Fitting a nanobody to a hemerythrin-like protein from Pedobacter

An arginine on one helix of the target, a hemerythrin-like domain-containing protein from Pedobacter, hydrogen bonds to the backbone of the nanobody's CDR3 loop. Around it lie a hydrophobic helical surface and a largely polar loop. All structures here are computed, and every change in binding is a model's prediction about the interface, not a measurement.

Target sequence: MVWFDRATWHWIQQEIFMKNQPIKRSEDMKLLSRDHHFGLLFSWKIKQGMAKKVATIRMKSYLNFFWHQHLKDHFLDEEVLLFNRFDPEQLCVQAKKDHQQIINFIDAVNSADHGDYMVYERLITFLNDHIRFEERIVFPYLENVLSESTLNGIGYFLEKQHHEFIDNYPDEFWK

Starting nanobody: QVQLQESGGGLVQAGGSLRLSCAASGNILGSYMMGWYRQAPGKEREFVAAIWNLDNTAYADSVKGRFTISRDNAKNTVYLQMNSLKPEDTAVYYCASSSDDYWGQGTQVTVSS

Backbone model:
Amino acid sequence: MVWFDRATWHWIQQEIFMKNQPIKRSEDMKLLSRDHHFGLLFSWKIKQGMAKKVATIRMKSYLNFFWHQHLKDHFLDEEVLLFNRFDPEQLCVQAKKDHQQIINFIDAVNSADHGDYMVYERLITFLNDHIRFEERIVFPYLENVLSESTLNGIGYFLEKQHHEFIDNYPDEFWK
Amino acid sequence: QVQLQESGGGLVQAGGSLRLSCAASGNILGSYMMGWYRQAPGKEREFVAAIWNLDNTAYADSVKGRFTISRDNAKNTVYLQMNSLKPEDTAVYYCASSSDDYWGQGTQVTVSS
């Protein structure tokens, strides 16, 4: 497990939850919610880079690190274990469309001219909205309509295949 | 920022109907999603219904067929029509959106047997 200081963990937890009473997450879904904390941390780091006017190549390199080391596998876990299995549900269809749109935003960042900060702002805005959609609507819906045995099965396969993200990226441009 | 206010709760006999309203102070048109949740005493807050995009909806199994979520974009308001109410539906009802960071006070629904 990658070490985080207590202040970093506290900040991550504050960004996802309704502040006066968080939505309860089933134990079988907690790994996916933990992945979302890293998504919000990524967005915050990009926002710091934009505010500091760092060279866009530094943010682009971090985006590609984050995509290949975390976000791609997170989307795959969600689609394979949840969204594809319950595909007639319109919430899961929308969540998959959001995943493709995020991929399109990543492609736009990779194709953008140097100094174009707007493509990063569009990406992180959409990513944050998508994470909140999953945390506040999609996951609570699935936790309500899926049987305990189905959720336990999903949790079992997540424990077997899920890889913890190690955000040890050396160029700390957000500092 | 969207600010939300629940209203329309009350006391009703089993089998009766109520319509809850969630009024927004900001623009909620387009792709934003809205949800209804409820919390009975001593229980966790649970999902009830959601609406997103124009007319996509989802419901908890316990309310499917009895409750209908809808919105009136002209009034910037989301509704929860609750029919065939049961004592088990007694709870404080809350609305929320993807951009709302705080639960409000909610609106009490009490279904007498």

Numbering runs sequentially along each chain and follows no antibody scheme. The arginine is target R136. On one side of it, binder residues 101 to 103 run along the target loop around K19. On the other, CDR1, CDR2 and framework F47 cover target L91, F133, I137, P140 and Y141.

Trial 1 makes the substitution N56G in CDR2, removing a side chain that only grazes target Q90. The variant ranks worse than the starting design. The model cannot place it confidently, so contacts offer no explanation, though glycine may make the loop too flexible.

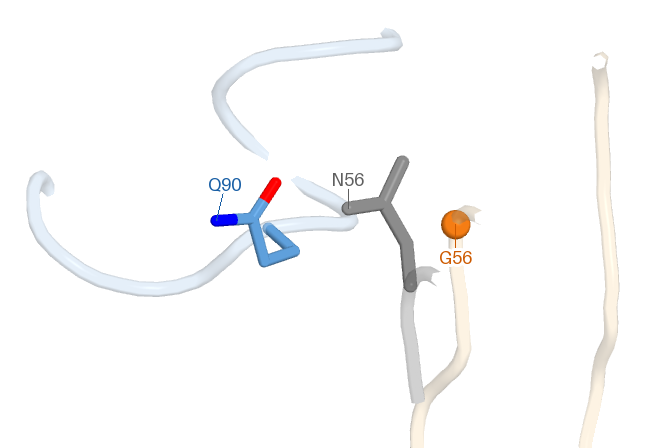
N56G beside target Q90, with the old side chain in gray, the new residue in orange and the target in blue. Only one of the repeated predictions is pictured each time, with dashes for its possible hydrogen bonds; a bond that most other predictions lack is treated as absent in the text.

Trial 2 tests M33A in CDR1, where methionine rests against target F133 and I137. This ranks better and becomes the best design so far. Alanine still reaches F133, while binder D101 trades its salt bridge with target R136 for one with K19. The methionine may have been bulkier than this hydrophobic patch comfortably allows.

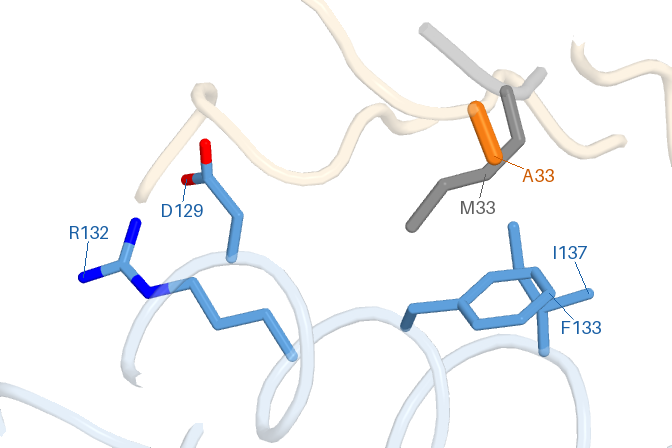
M33A near target R132, F133 and I137.

Trial 3 combines Y32F/A58Y/Y102W, one substitution in each CDR. Y32 hydrogen bonds to target D98 and touches F133, A58 lies against target E89, L91 and Y141, and Y102 meets target K19 and N20. The combination ranks far worse and yields no reliable complex. Losing the hydroxyl at 32 or adding bulk at either other site could be responsible.

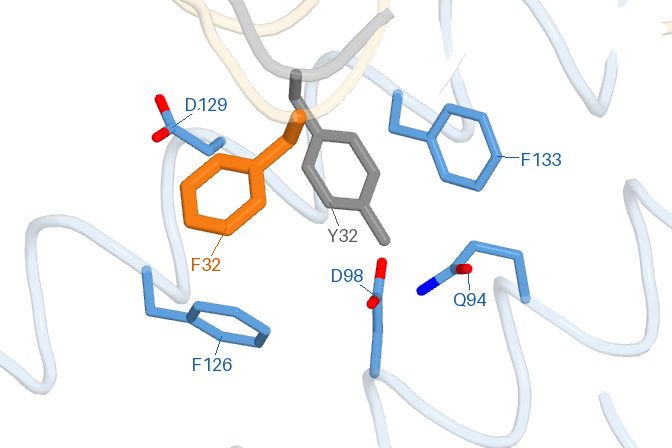
Y32F near target Q94, D98 and F133.

Trial 4 introduces D101Q in CDR3. The aspartate pairs backbone to backbone with target K19 and forms salt bridges with K19 and R132. With glutamine the design ranks far worse, and its placement becomes uncertain. A short, negatively charged side chain probably matters here because it links basic residues on the target's loop and helix.

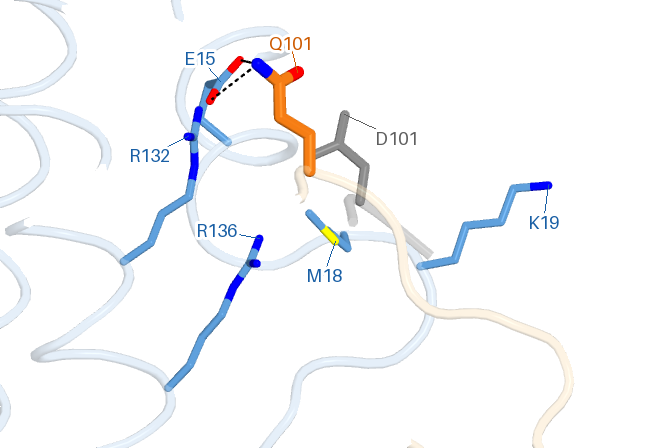
D101Q among target K19, R132 and R136.

Trial 5 makes M34V in CDR1, at a residue with only marginal contact to target I137. The variant ranks better, and V34 is carried forward with A33. Valine is just as peripheral, and the bonds from binder S98 to target R132 and from binder D101's side chain to target K19 disappear. The contacts do not explain the gain, which may come from packing within the nanobody.

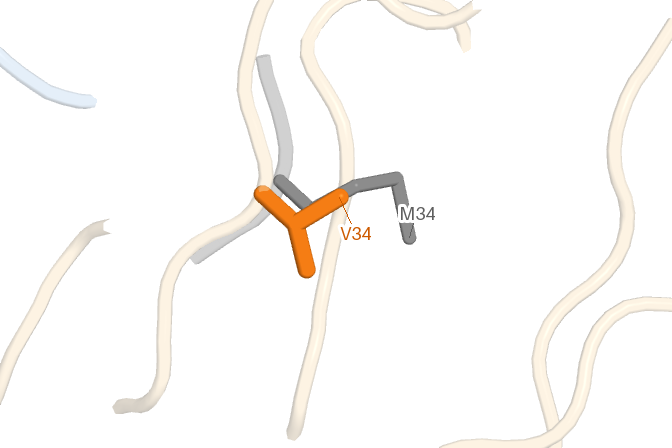
M34V, with no target residue close enough to be drawn.

Trial 6 applies W52E/T57L/S99T. In CDR2, W52 spreads over target Q90, L91 and Q94, and T57 brushes target E89. In CDR3, S99 skims target R136. The result ranks far worse, with no dependable arrangement of the two chains. A negative charge beside target L91 and E89 is a plausible cause, but the substitutions cannot be separated here.

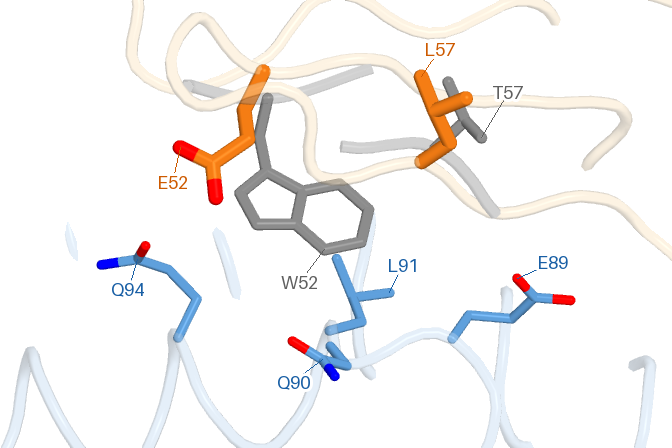
W52E/T57L laid onto the earlier design's pose, near target E89, Q90, L91 and Q94.

Trial 7 tests Y32W/D100L/Y102Q. Y32 now hydrogen bonds to target Q94 and D98 and touches F133. D100 contacts target M18 and binds R136 through its backbone, and Y102 leans on target K19. This set ranks worse. W32 finds no stable partner and Q102 only grazes the target loop, although L100 keeps the backbone bond. The loss may reflect these thinner contacts, along with a vanished salt bridge from binder K64 to target E89.

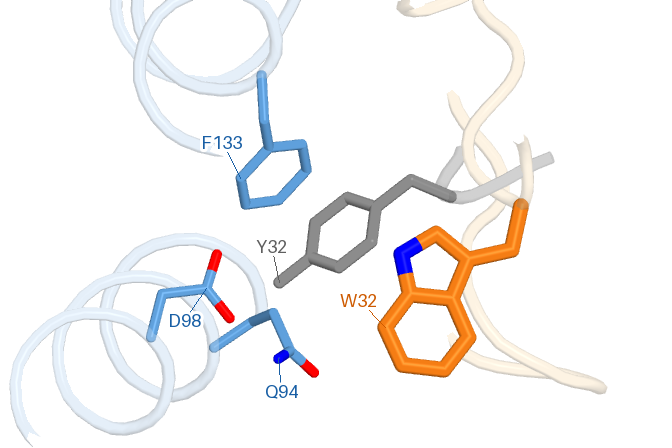
Y32W near target Q94, D98 and F133.

Trial 8 makes N56I, replacing an asparagine that has no persistent target contact at this stage. It ranks far worse, and the model settles on no clear pose. Since glycine also fared poorly, asparagine may support a CDR2 shape that neither a very flexible residue nor a branched, hydrophobic one preserves.

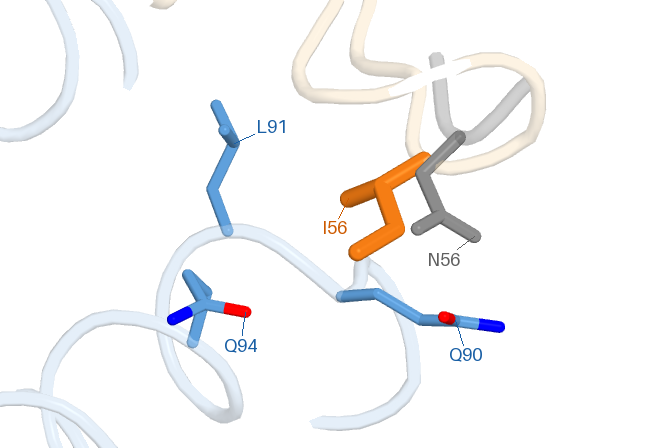
N56I near target Q90, L91 and Q94.

Trial 9 shortens CDR1's tyrosine with Y32S, removing the side chain that reaches target Q94, D98 and F133. The ranking hardly moves, and tyrosine stays. Serine makes no lasting contact, and the bridge from binder K64 to target E89 is again absent. Both the tyrosine contacts and that bridge therefore appear dispensable, so their loss alone is unlikely to explain trial 7.

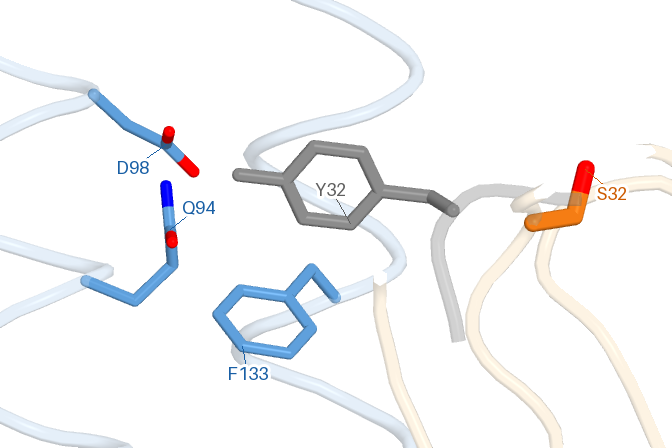
Y32S near target Q94, D98 and F133.

Trial 10 takes S99T alone, at the CDR3 serine that skims target R136. It ranks about the same and is not kept. Threonine remains at the fringe of target R132 and R136, where an extra methyl group seems harmless. This points to the CDR2 substitutions as the likelier trouble in trial 6.

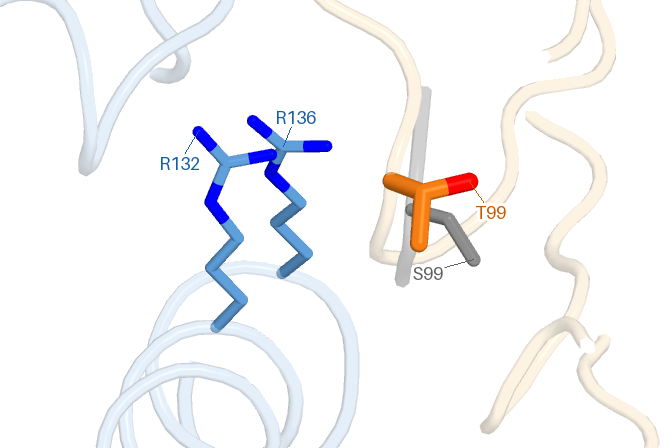
S99T beside target R132 and R136.

Trial 11 combines L29A/S98T/D100S. L29 in CDR1 has no regular contact with the target. S98 and D100 both hydrogen bond to target R136 through their backbones, and D100 also touches M18. The variant ranks better, so all three substitutions join the best design so far. T98 now lies against target R132 and F133, with a backbone bond to R132. S100 keeps its bond to R136, binder A96 picks up target M18, and A29 stays out of contact. Threonine's added packing may help, but this trial does not isolate it.

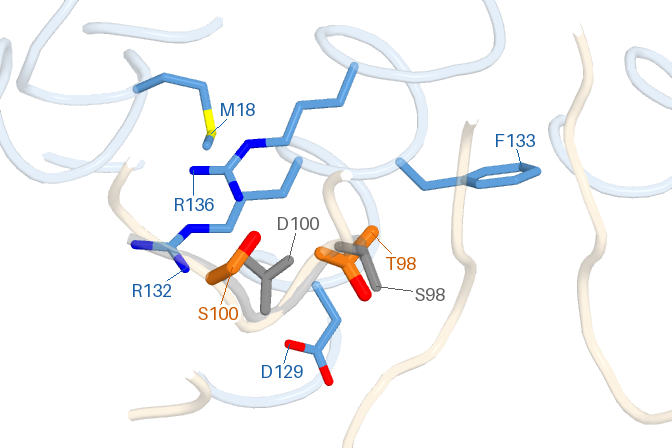
S98T/D100S near target M18, R132, F133 and R136.

Trial 12 introduces Y102K in CDR3, where the ring lies along target K19 and N20. The ranking is essentially unchanged, and Y102 is retained. Lysine makes only glancing contact with target M18, K19 and N20, suggesting that the ring adds little to predicted binding.

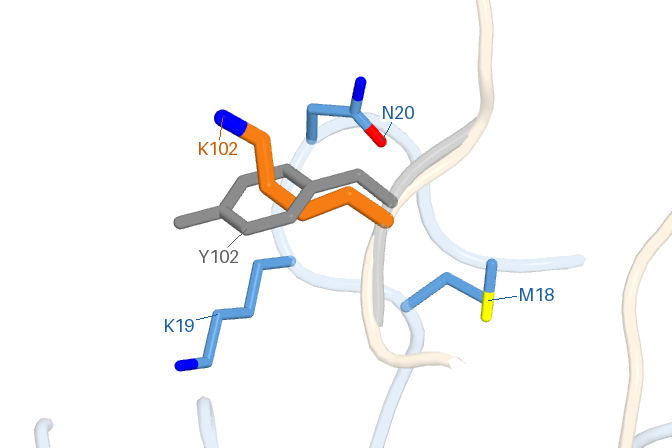
Y102K beside target M18, K19 and N20.

Trial 13 tests A58Y alone, enlarging a CDR2 residue that sits against target E89 and Y141. Here the design ranks worse. Tyrosine reaches target L91 and Y141, and the framework gains contact with target I23, but binder A33, F47 and N53 lose their respective contacts with target F133, Y141 and Q94. The ring seems to shift the whole nanobody, and may also have contributed to the result of trial 3.

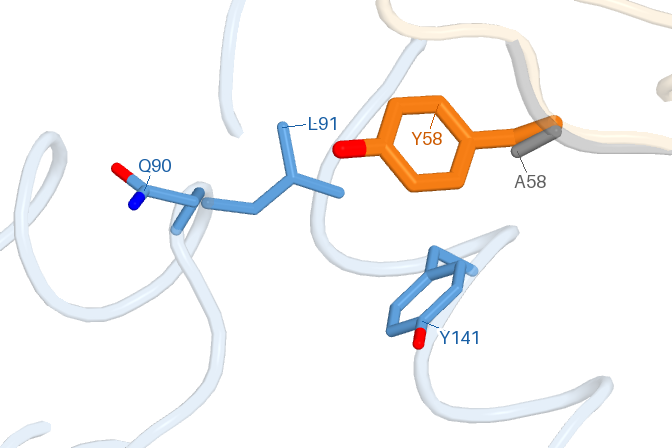
A58Y near target Q90, L91 and Y141, with the old binder laid onto the new pose.

Trial 14 applies N53Q/T98A/S100W. N53 in CDR2 hydrogen bonds to target Q94, T98 contacts target R132 and F133, and the S100 backbone binds target R136. Together the substitutions rank far worse. Q53 loses the hydrogen bond, A98 retains only packing against R132, and W100 keeps its backbone bond. Binder W103 also loses a bond to target N20. Several small losses may add up, and no single substitution can be blamed.

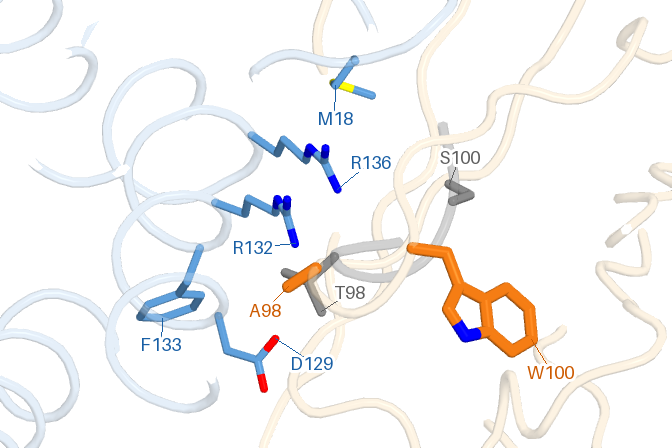
T98A/S100W near target M18, R132, F133 and R136.

Trial 15 restores an aspartate with S100D, at the serine whose backbone binds target R136. The two versions rank about level, and serine stays. Aspartate touches target M18 and makes backbone bonds to R132 and R136, without evident benefit. The gain in trial 11 thus more likely came from S98T, L29A or both.

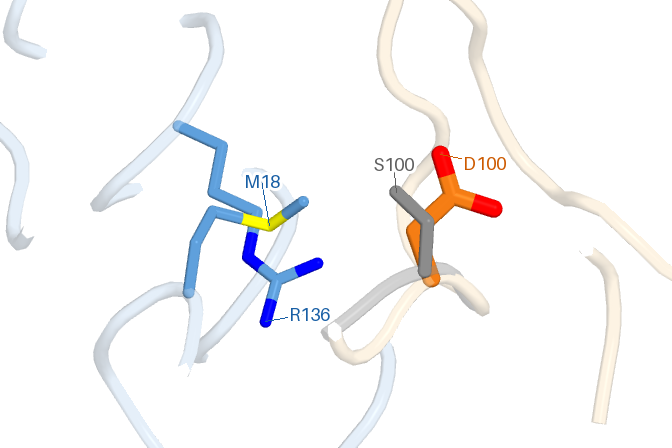
S100D beside target M18 and R136.

Trial 16 combines Y32R/A58I/S97D. Y32 contacts target Q94, D98 and F133, A58 meets target E89 and Y141, and the backbone of S97 in CDR3 binds target R136. No real change in rank follows, and the set is dropped. R32 forms salt bridges with target D98 and D129, I58 adds contact with target L91, and D97 keeps the backbone bond. The new salt bridges may only repay the cost of shedding water, or gains and losses may cancel.

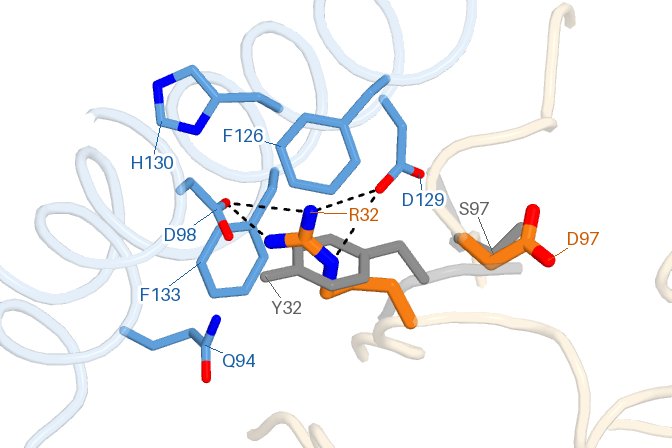
Y32R/S97D near target Q94, D98, D129 and F133.

Trial 17 makes W52T in CDR2, replacing the large ring that covers target Q90, L91, Q94 and F133. The variant ranks better and is kept. Threonine hydrogen bonds to Q94 and still touches F133. Binder L54 now rests on target Q94, while binder N56 hydrogen bonds to it and meets Q90. A small, uncharged polar residue probably lets the loop draw closer to this helix.

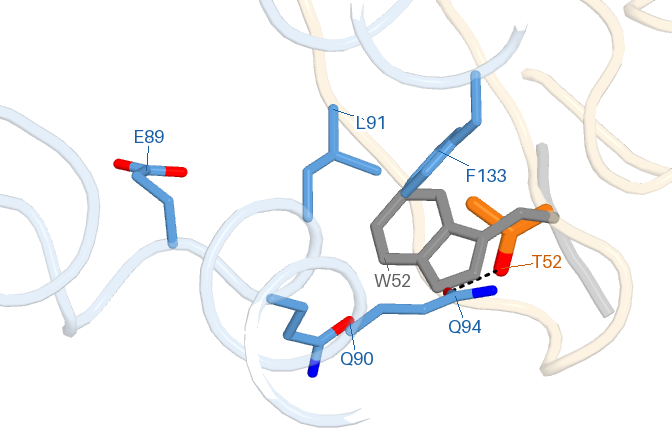
W52T near target Q90, L91, Q94 and F133.

The best design overall carries L29A/M33A/M34V/W52T/S98T/D100S. It ranks far better than the start, and its interface is predicted with confidence.

Final nanobody: QVQLQESGGGLVQAGGSLRLSCAASGNIAGSYAVGWYRQAPGKEREFVAAITNLDNTAYADSVKGRFTISRDNAKNTVYLQMNSLKPEDTAVYYCASTSSDYWGQGTQVTVSS

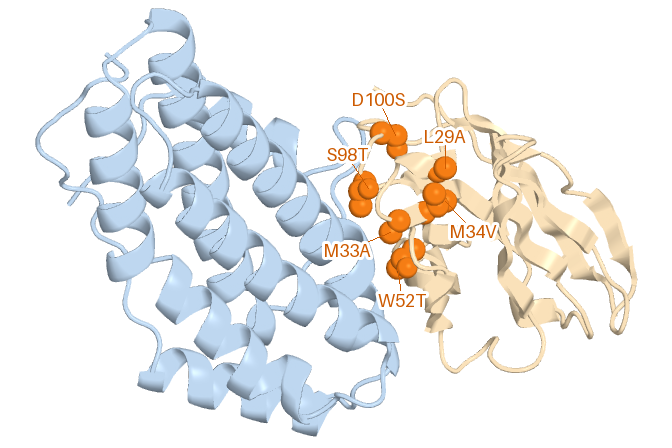
The final complex, with the target in pale blue, the binder in pale orange and the side chains that differ from the start as orange spheres.

The predictions favor a binder that presents its CDR3 backbone to target R136 and holds an aspartate at 101 among target K19, R132 and R136. Framework residues complete the modelled interface: W103 lies along the target loop from M18 to I23, Y37 bonds to the backbone of target R136, and F47 covers target P140 and Y141. These framework positions were never varied.

Against the helices, the favored side chains are compact. They are alanine at binder position 33, over target F133 and I137, and threonine at 52, which joins N53 and N56 in hydrogen bonding to target Q94. Valine is preferred to methionine at 34, and threonine at 98 fits against target R132 and F133, though its benefit was seen only in combination. Binder positions 32, 99, 100 and 102 each tolerate at least one alternative. The substitutions to avoid are those that remove the charge at 101, put a ring as large as tyrosine at 58, or exchange N56 for glycine or isoleucine.